Client: What stands out at this site on the Antitoxin SocA-like Panacea domain-containing protein from Cyanophyceae is a loop tryptophan, touched by two helices of the starting minibinder.

The target is: MAITTSSAITDYFIWLANETGSLLSNLKLQKLVYYAQAWYLALHDQPLFDEDFEAWVHGPVIPALYQEYKKFGWKPVLKDVESPNFSDQVHEFLAELSEVYFGCDAFELEQMTHREDPWIEARGNIPQDAPSNAIISKEAMKEYYQKRAEAEED

The starting binder is: GMSIRERIRELMRIAKYFIRNGDPDIKRKAKVILNALYEELFQVDQDGEDYEEYERQVDELERMMEELAQ

Computed backbone of the complex, before any changes:
């Protein structure tokens, strides 16, 4: 059962960009939202939100979210938002996640997803530059990042 | 002529050259342009090259690159 919506998680990252004076593009936004969902599944066995990611050429993307923010083109997302109301546990999770990923460039994040099993498996045998709407499995996300978390514990 | 994707890739090649060889100010500006080119490629790869708006977006990035080279 989902705790929140992809829109709320998106608003958190836009709010963080505003508070820190950082530039946040559509591509970077897609990747940050992806890692939030992936790690929450891995650490808490529960999705943050119900929306699925598709395995696009440039990494995981929520199509509705892409459509909402494509109007900015290559320019940063400009939206005046407040930090959403989350539980303390979710706020702490998002803060810790941001320490790892928020400073990365969009391209760095994309390249990271290209090397990770959830996107690779959803692509299957499709050429890397071929379009795809294949759904990235929540189970694949959970399993991959759980294994990664266990390896990082020593 | 060159397709929008080919123009983007050529501009990326030029931006990477400046990142490798420019002074600190040029490197910083070239990185901004390169990140914008990745965003443009993201849209073009998804929406296709027939979008008139993408032509204008690439023209803008090309002008930014030309100003950097001066």
């Amino acid at each position: 059962m989902a705790i929140t919506t992809s829109s709320a998680i998106t608003d958190y990252f836009i709010w963080l960009a505003n508070e820190t004076g950082s530039l946040l593009s559509n591509l970077k936004l897609q990747k940050l939202v992806y890692y939030a969902q992936a790690w929450y599944l891995a650490l808490h066995d529960q999705p943050l939100f119900d929306e699925d990611f598709e395995a696009w050429v440039h990494g995981p993307v929520i199509p509705a979210l892409y459509q909402e923010y494509k109007k900015f083109g290559w320019k940063p997302v400009l939206k005046d938002v407040e930090s959403p109301n989350f539980s303390d546990q979710v706020h702490e999770f998002l803060a810790e996640l941001s320490e790892v990923y928020f400073g990365c460039d969009a391209f760095e994040l994309e390249q990271m997803t290209h090397r990770e099993d959830p996107w690779i498996e959803a692509r299957g045998n499709i050429p890397q530059d071929a379009p795809s709407n294949a759904i990235i499995s929540k189970e694949a996300m959970k399993e991959y990042y759980q294994k990664r978390a266990e390896a990082e514990e020593d | 002529g060159m397709s929008i994707r080919e123009r983007i890739r050529e501009l990326m090649r030029i931006a990477k050259y400046f990142i490798r060889n420019g002074d600190p100010d040029i490197k910083r500006k070239a990185k901004v342009i390169l990140n914008a080119l990745y965003e443009e490629l993201f849209q073009v790869d998804q929406d296709g090259e027939d979008y008139e708006e993408y032509e204008r977006q690439v023209d803008e990035l090309e002008r930014m690159m030309e100003e950097l080279a001066q």

Consultant: That is the target's Trp74, which meets binder helices 2 and 3. The structures and binding effects discussed here are all computed, not measured. Each variant is compared with the reference, the best design so far.

Client: The binder's Tyr38, in helix 2, rests against target Phe107. What does Y38R do?

Consultant: It is predicted to bind worse. Arginine still reaches Phe107, but a flexible, charged side chain probably suits that ring less well than another aromatic does.

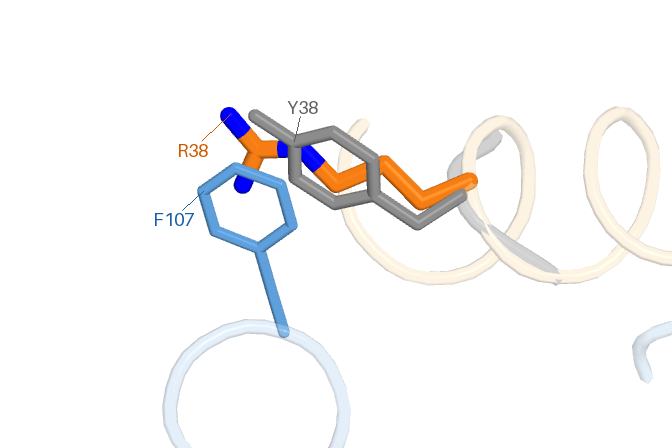
Y38R beside target Phe107, with the old side chain gray, the new one orange and target residues blue. The close-ups each come from a single predicted structure, whose polar contacts are dashed; the text counts only contacts that most of the models share.

Client: In helix 3, binder Gln57 and Leu61 both touch target Trp74. What about Q57M/L61F?

Consultant: Predicted binding is far worse, and no reliable pose emerges. The added bulk may crowd Trp74, though neither mutation can be singled out.

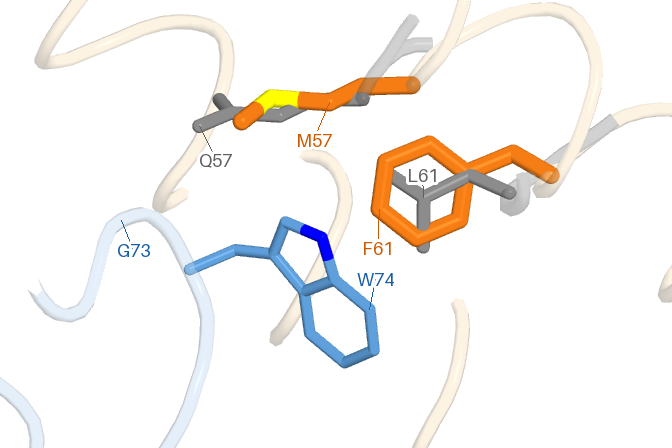
Q57M/L61F near target Gly73 and Trp74.

Client: And N35Q/E39S/Q43F? Binder Asn35 grazes target Asp105, Glu39 hydrogen-bonds to target Ser25 and the Leu27 backbone, and Gln43 to the target's Gly73 backbone.

Consultant: The prediction is about unchanged. The hydrogen bonds from positions 39 and 43 disappear, while Gln35 bonds to Asp105 and Phe43 lies against target Asn26, Tyr66, Lys70 and Gly73. Gains and losses may cancel.

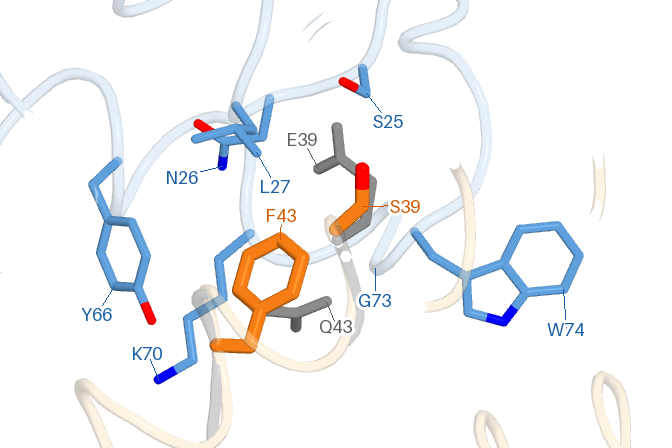
E39S/Q43F among target Ser25, Leu27, Tyr66 and Gly73.

Client: Binder Glu40 only brushes target Trp74. How does E40L fare?

Consultant: It is expected to bind about as well, so the reference stays. Leucine finds no lasting contact, and new bonds from binder Glu39 and Gln57 to the target backbone bring no evident benefit.

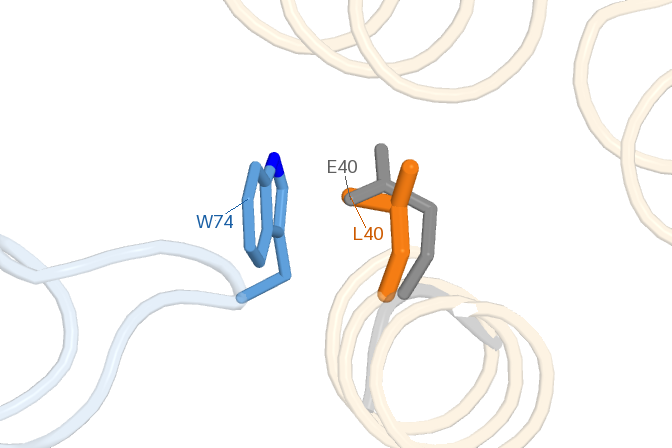
E40L beside target Trp74.

Client: Y38R/E39T changes both the ring on target Phe107 and the glutamate bonded to target Ser25 and Leu27. What happens?

Consultant: This variant is predicted to bind worse. Thr39 touches target Ser25 and Trp74 without those hydrogen bonds, but Y38R is unfavorable alone, so threonine's share is unclear.

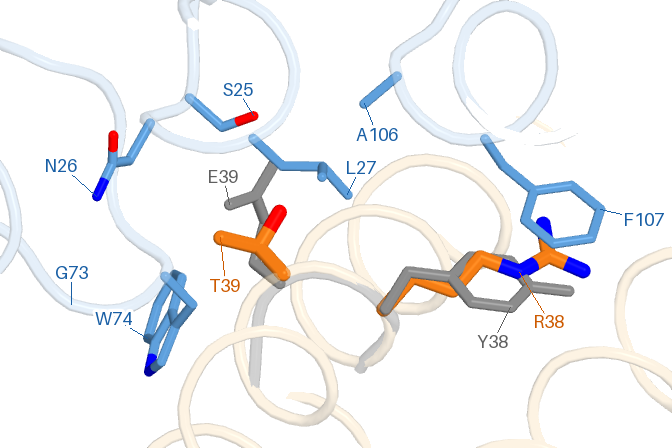
Y38R/E39T with target Ser25, Leu27, Trp74 and Phe107.

Client: What of Y38F/E39Q/L41I, at those same positions plus the leucine against target His58?

Consultant: Modelled binding is worse. Phe38 keeps target Phe107, but Gln39 bonds to the target backbone without bonding to Ser25, and Ile41 hardly reaches His58. Binder Gln43 also loses its bond to target Gly73. Any of these losses could contribute.

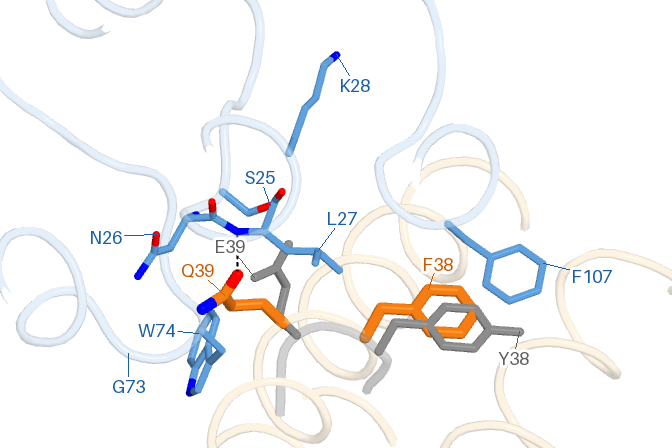
Y38F/E39Q with target Ser25, Asn26, Leu27 and Phe107.

Client: How about Y38R/Q57D, whose original residues touch target Phe107 and Trp74, respectively?

Consultant: The pair is predicted to bind worse. Both contacts persist, but binder Glu60 and Met64 leave Trp74. Y38R could explain the decline, so this says little about aspartate.

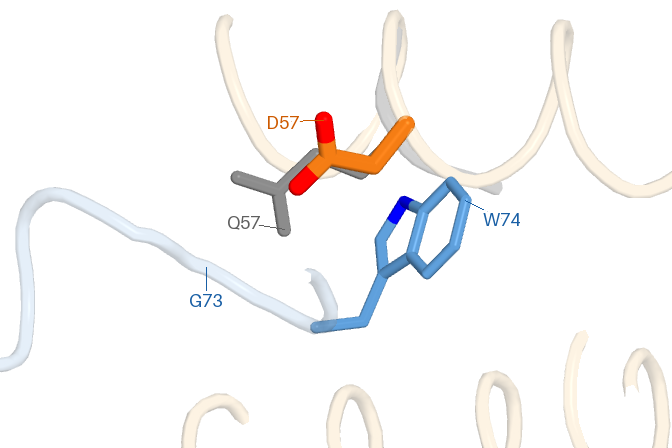
Q57D near target Gly73 and Trp74.

Client: Binder Leu34 has no stable target contact, and Gln46 lies against target Trp56 and Tyr66. What does L34F/Q46A give?

Consultant: It is predicted to bind better and becomes the reference. Phe34 reaches target Phe107, Ala46 retains both aromatic neighbors, and binder Tyr38 now touches target Leu27 and hydrogen-bonds to target Glu110. An added ring and a trimmed side chain may seat the helix more closely, but their effects are not separated.

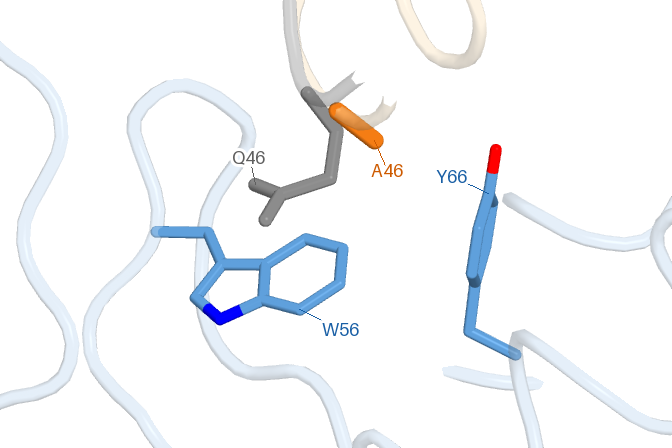
Q46A beside target Trp56 and Tyr66.

Client: Binder Tyr54, in helix 3, just skims target Tyr66. And Y54W?

Consultant: Computed binding is much the same, and the mutation is not kept. Tryptophan makes no persistent contact, suggesting a peripheral position.

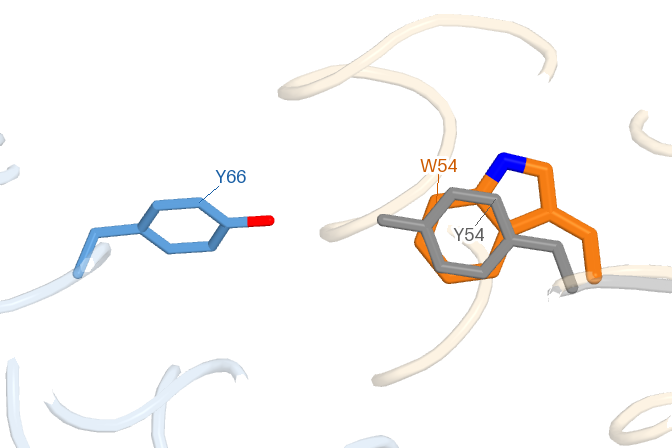
Y54W near target Tyr66.

Client: Binder Phe42 sits among target Asn26, Leu27, Trp56, His58, Val61 and Tyr66. What follows from F42V?

Consultant: The variant is predicted to bind far worse and cannot be placed reliably on the target. Valine is probably too short to fill this largely hydrophobic pocket.

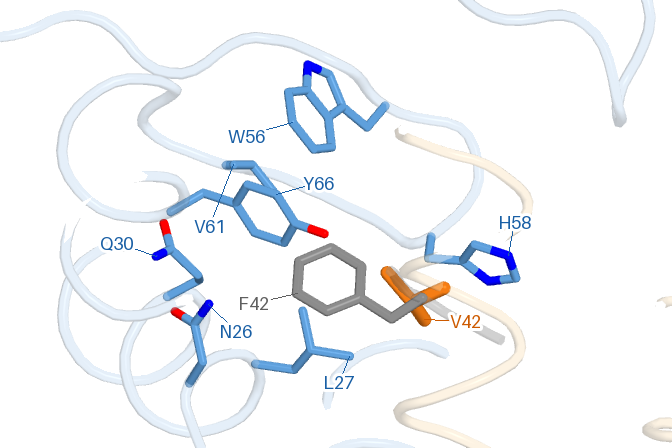
F42V among target Leu27, Trp56, His58, Val61 and Tyr66.

Client: What about E60K, where the helix 3 glutamate touches target Trp74?

Consultant: Expected binding is worse. Lysine keeps that contact but comes close to target Lys75, so repulsion is a likely cause. Binder Glu39 also loses a bond to the target's Asn26 backbone.

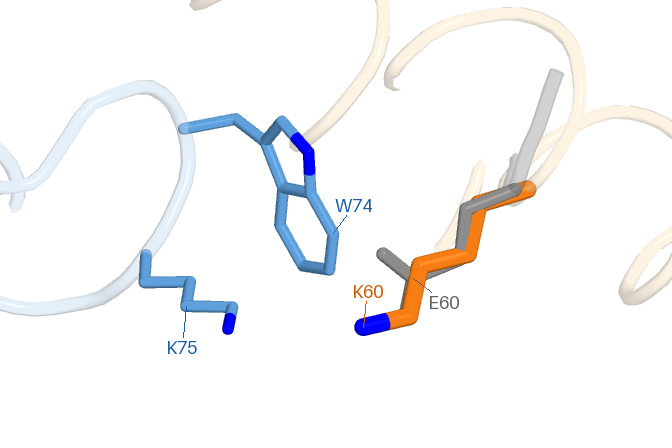
E60K beside target Trp74 and Lys75.

Client: And Q57D alone, replacing the glutamine against target Trp74?

Consultant: That is predicted to bind better, and it joins L34F/Q46A in the reference. Asp57 still touches Trp74, while binder Tyr38 gains a hydrogen bond to target His58. The local contacts do not explain the gain. The earlier decline with Y38R/Q57D may reflect the arginine, although the background differs too.

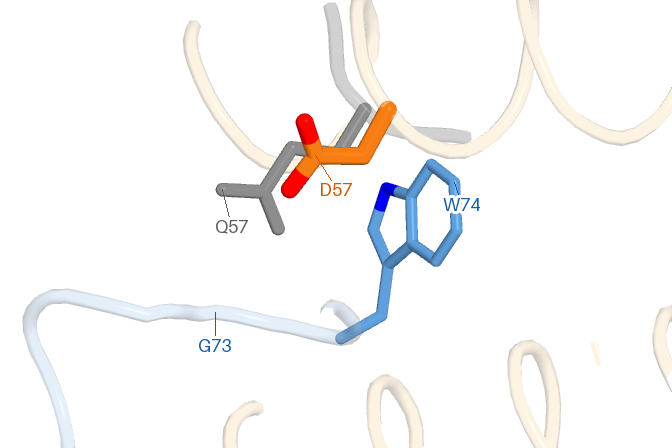
Q57D with target Gly73 and Trp74.

Client: Binder Leu41 meets target His58, while Gln43 touches target Tyr66 and bonds to the Gly73 backbone. How does L41F/Q43D do?

Consultant: Far worse, by prediction. Phe41 stays on His58, but Asp43 trades Gly73 for a bond to Tyr66, and binder Tyr38, Glu39 and Asp47 lose hydrogen bonds. Another carboxylate near Asp47 may disturb this network, though the phenylalanine could also be responsible.

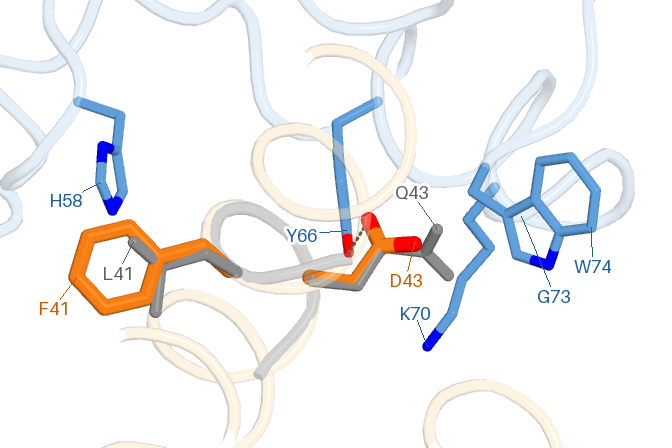
L41F/Q43D with target His58, Tyr66 and Gly73.

Client: Binder Ala36 faces target Trp74 from helix 2. What does A36R do?

Consultant: It is predicted to bind far worse. Arginine touches Trp74, and binder Glu40 and Asp57 gain hydrogen bonds to that residue. However, binder Glu39 loses its bonds to the target backbone, and Tyr38 its bond to target His58. The long side chain plausibly shifts the helix out of position.

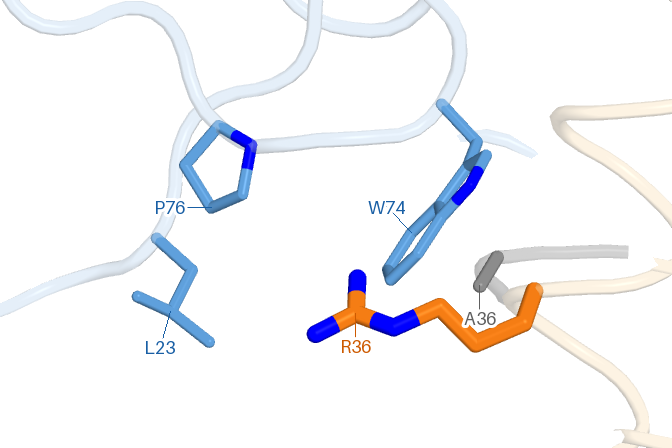
A36R among target Leu23, Trp74 and Pro76.

Client: And K31N/Q43T/A46F? Binder Lys31 grazes target Asp105, Gln43 bonds to target Gly73, and Ala46 sits against target Trp56 and Tyr66.

Consultant: Modelled binding is far worse, with no dependable pose to inspect. Phenylalanine may be too large for position 46, but the other mutations cloud that inference.

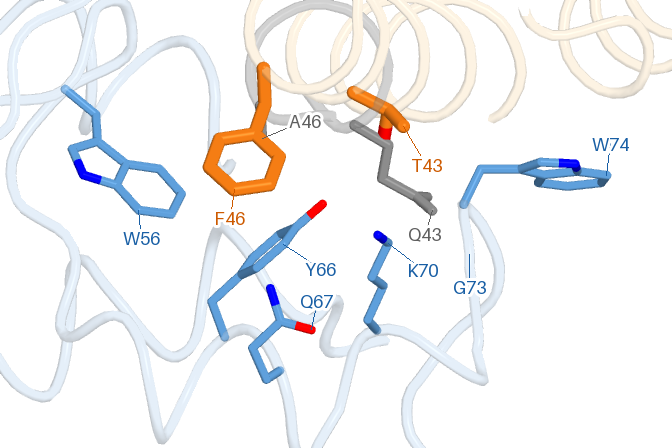
Q43T/A46F near target Trp56, Tyr66 and Gly73.

Client: Binder Val32 lacks a consistent contact, Asn35 brushes target Asp105, and Gln43 meets target Tyr66 and Gly73. What about V32F/N35L/Q43N?

Consultant: This combination is predicted to bind better and is carried forward. Phe32 spans target Leu23 and Trp74, Leu35 rests on Asp105, and Asn43 keeps the Gly73 backbone bond while bonding to Tyr66. Both the nonpolar coverage and the shorter amide may help; no variant isolates them.

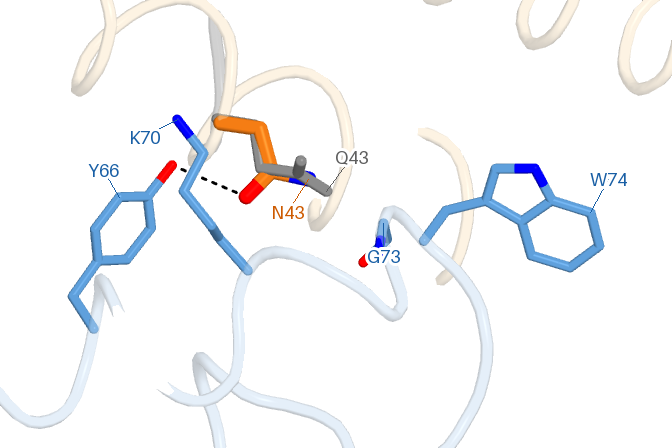
Q43N with target Tyr66, Lys70, Gly73 and Trp74.

Client: In this reference, binder Phe42 occupies the same pocket by target Trp56 and Tyr66. How does F42V fare here?

Consultant: Again it is predicted to bind far worse. Valine reaches only target Leu27 and His58, and binder Asn43 loses its bond to target Gly73. The improvements elsewhere apparently cannot make up for an underfilled pocket.

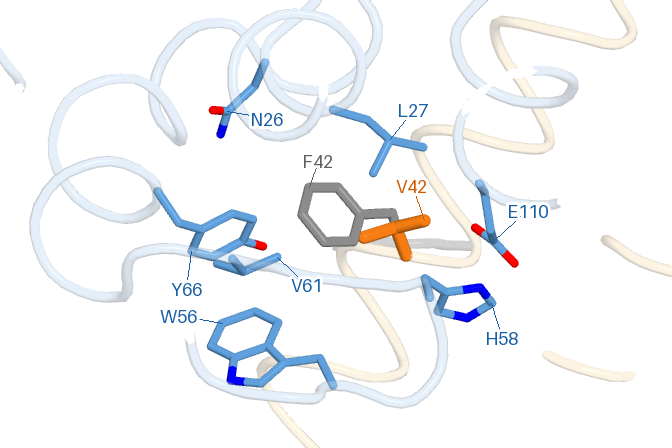
F42V with target Asn26, Leu27, Trp56, His58 and Tyr66.

Client: What about A36G, removing the methyl group against target Trp74?

Consultant: Predicted binding holds about level, so alanine stays. Glycine scarcely touches Trp74, but binder Glu60 and Met64 now do, and Glu60 forms a salt bridge with target Lys75, perhaps compensating. Position 36 seems to tolerate shrinking more readily than growing.

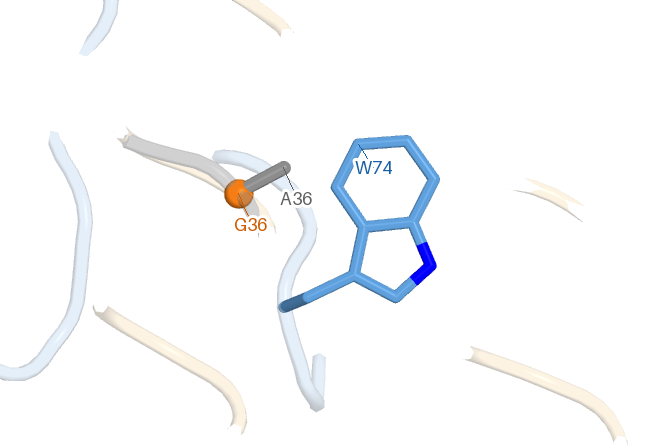
A36G beside target Trp74.

Client: Binder Tyr38 now touches target Leu27, His58 and Phe107 and bonds to Glu110. Binder Glu39 bonds to target Ser25 and the Asn26 and Leu27 backbone. What does Y38R/E39V do?

Consultant: It is predicted to bind worse. Arg38 keeps Phe107 and forms a salt bridge with Glu110, but gives up Leu27 and His58, while valine cannot make glutamate's hydrogen bonds. The charge pair seemingly does not repay those losses.

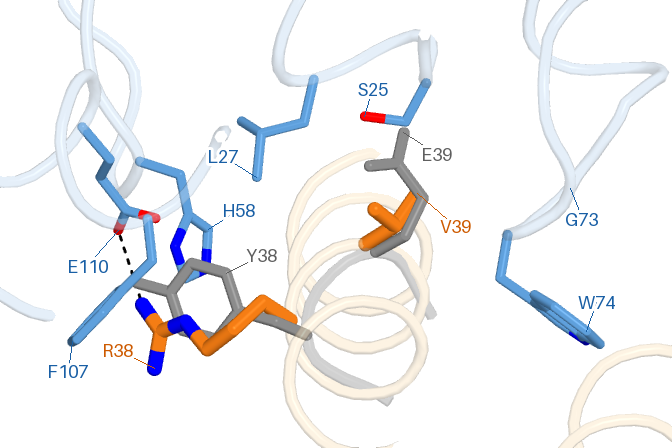
Y38R/E39V among target Ser25, Leu27, His58, Phe107 and Glu110.

Client: Which design comes out best overall?

Consultant: The one carrying V32F/L34F/N35L/Q43N/Q46A/Q57D. It is predicted to bind far better than the start, with a confidently modelled interface.

Its sequence is: GMSIRERIRELMRIAKYFIRNGDPDIKRKAKFIFLALYEELFNVDADGEDYEEYERDVDELERMMEELAQ

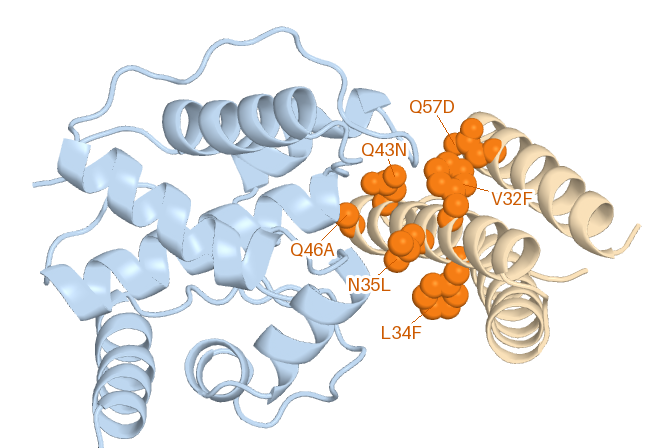
The whole final complex, with the target pale blue, the binder pale orange and side chains that differ from the start as orange spheres.

Client: So what does this target want from a binder?

Consultant: The predictions favor an interface carried by helix 2, most clearly with Phe42 filling the pocket around target Leu27, Trp56 and Tyr66. They also favor binder Tyr38 against target Phe107, a small residue at 36, and aspartate over glutamine at 57, the latter two facing target Trp74.

With less certainty, since these changes come in groups, they favor phenylalanines at binder positions 32 and 34, leucine at 35, alanine at 46, and a neutral amide at 43 that bonds to the target backbone. Glutamate at 39 suits the target's Ser25 to Leu27 stretch, although one combination loses it at no net predicted cost.

They argue against shrinking 42 to valine, arginine at 36 or 38, and lysine at 60 beside target Lys75. More tentatively, they discourage aspartate at 43 and extra bulk at 41, 46 or 61.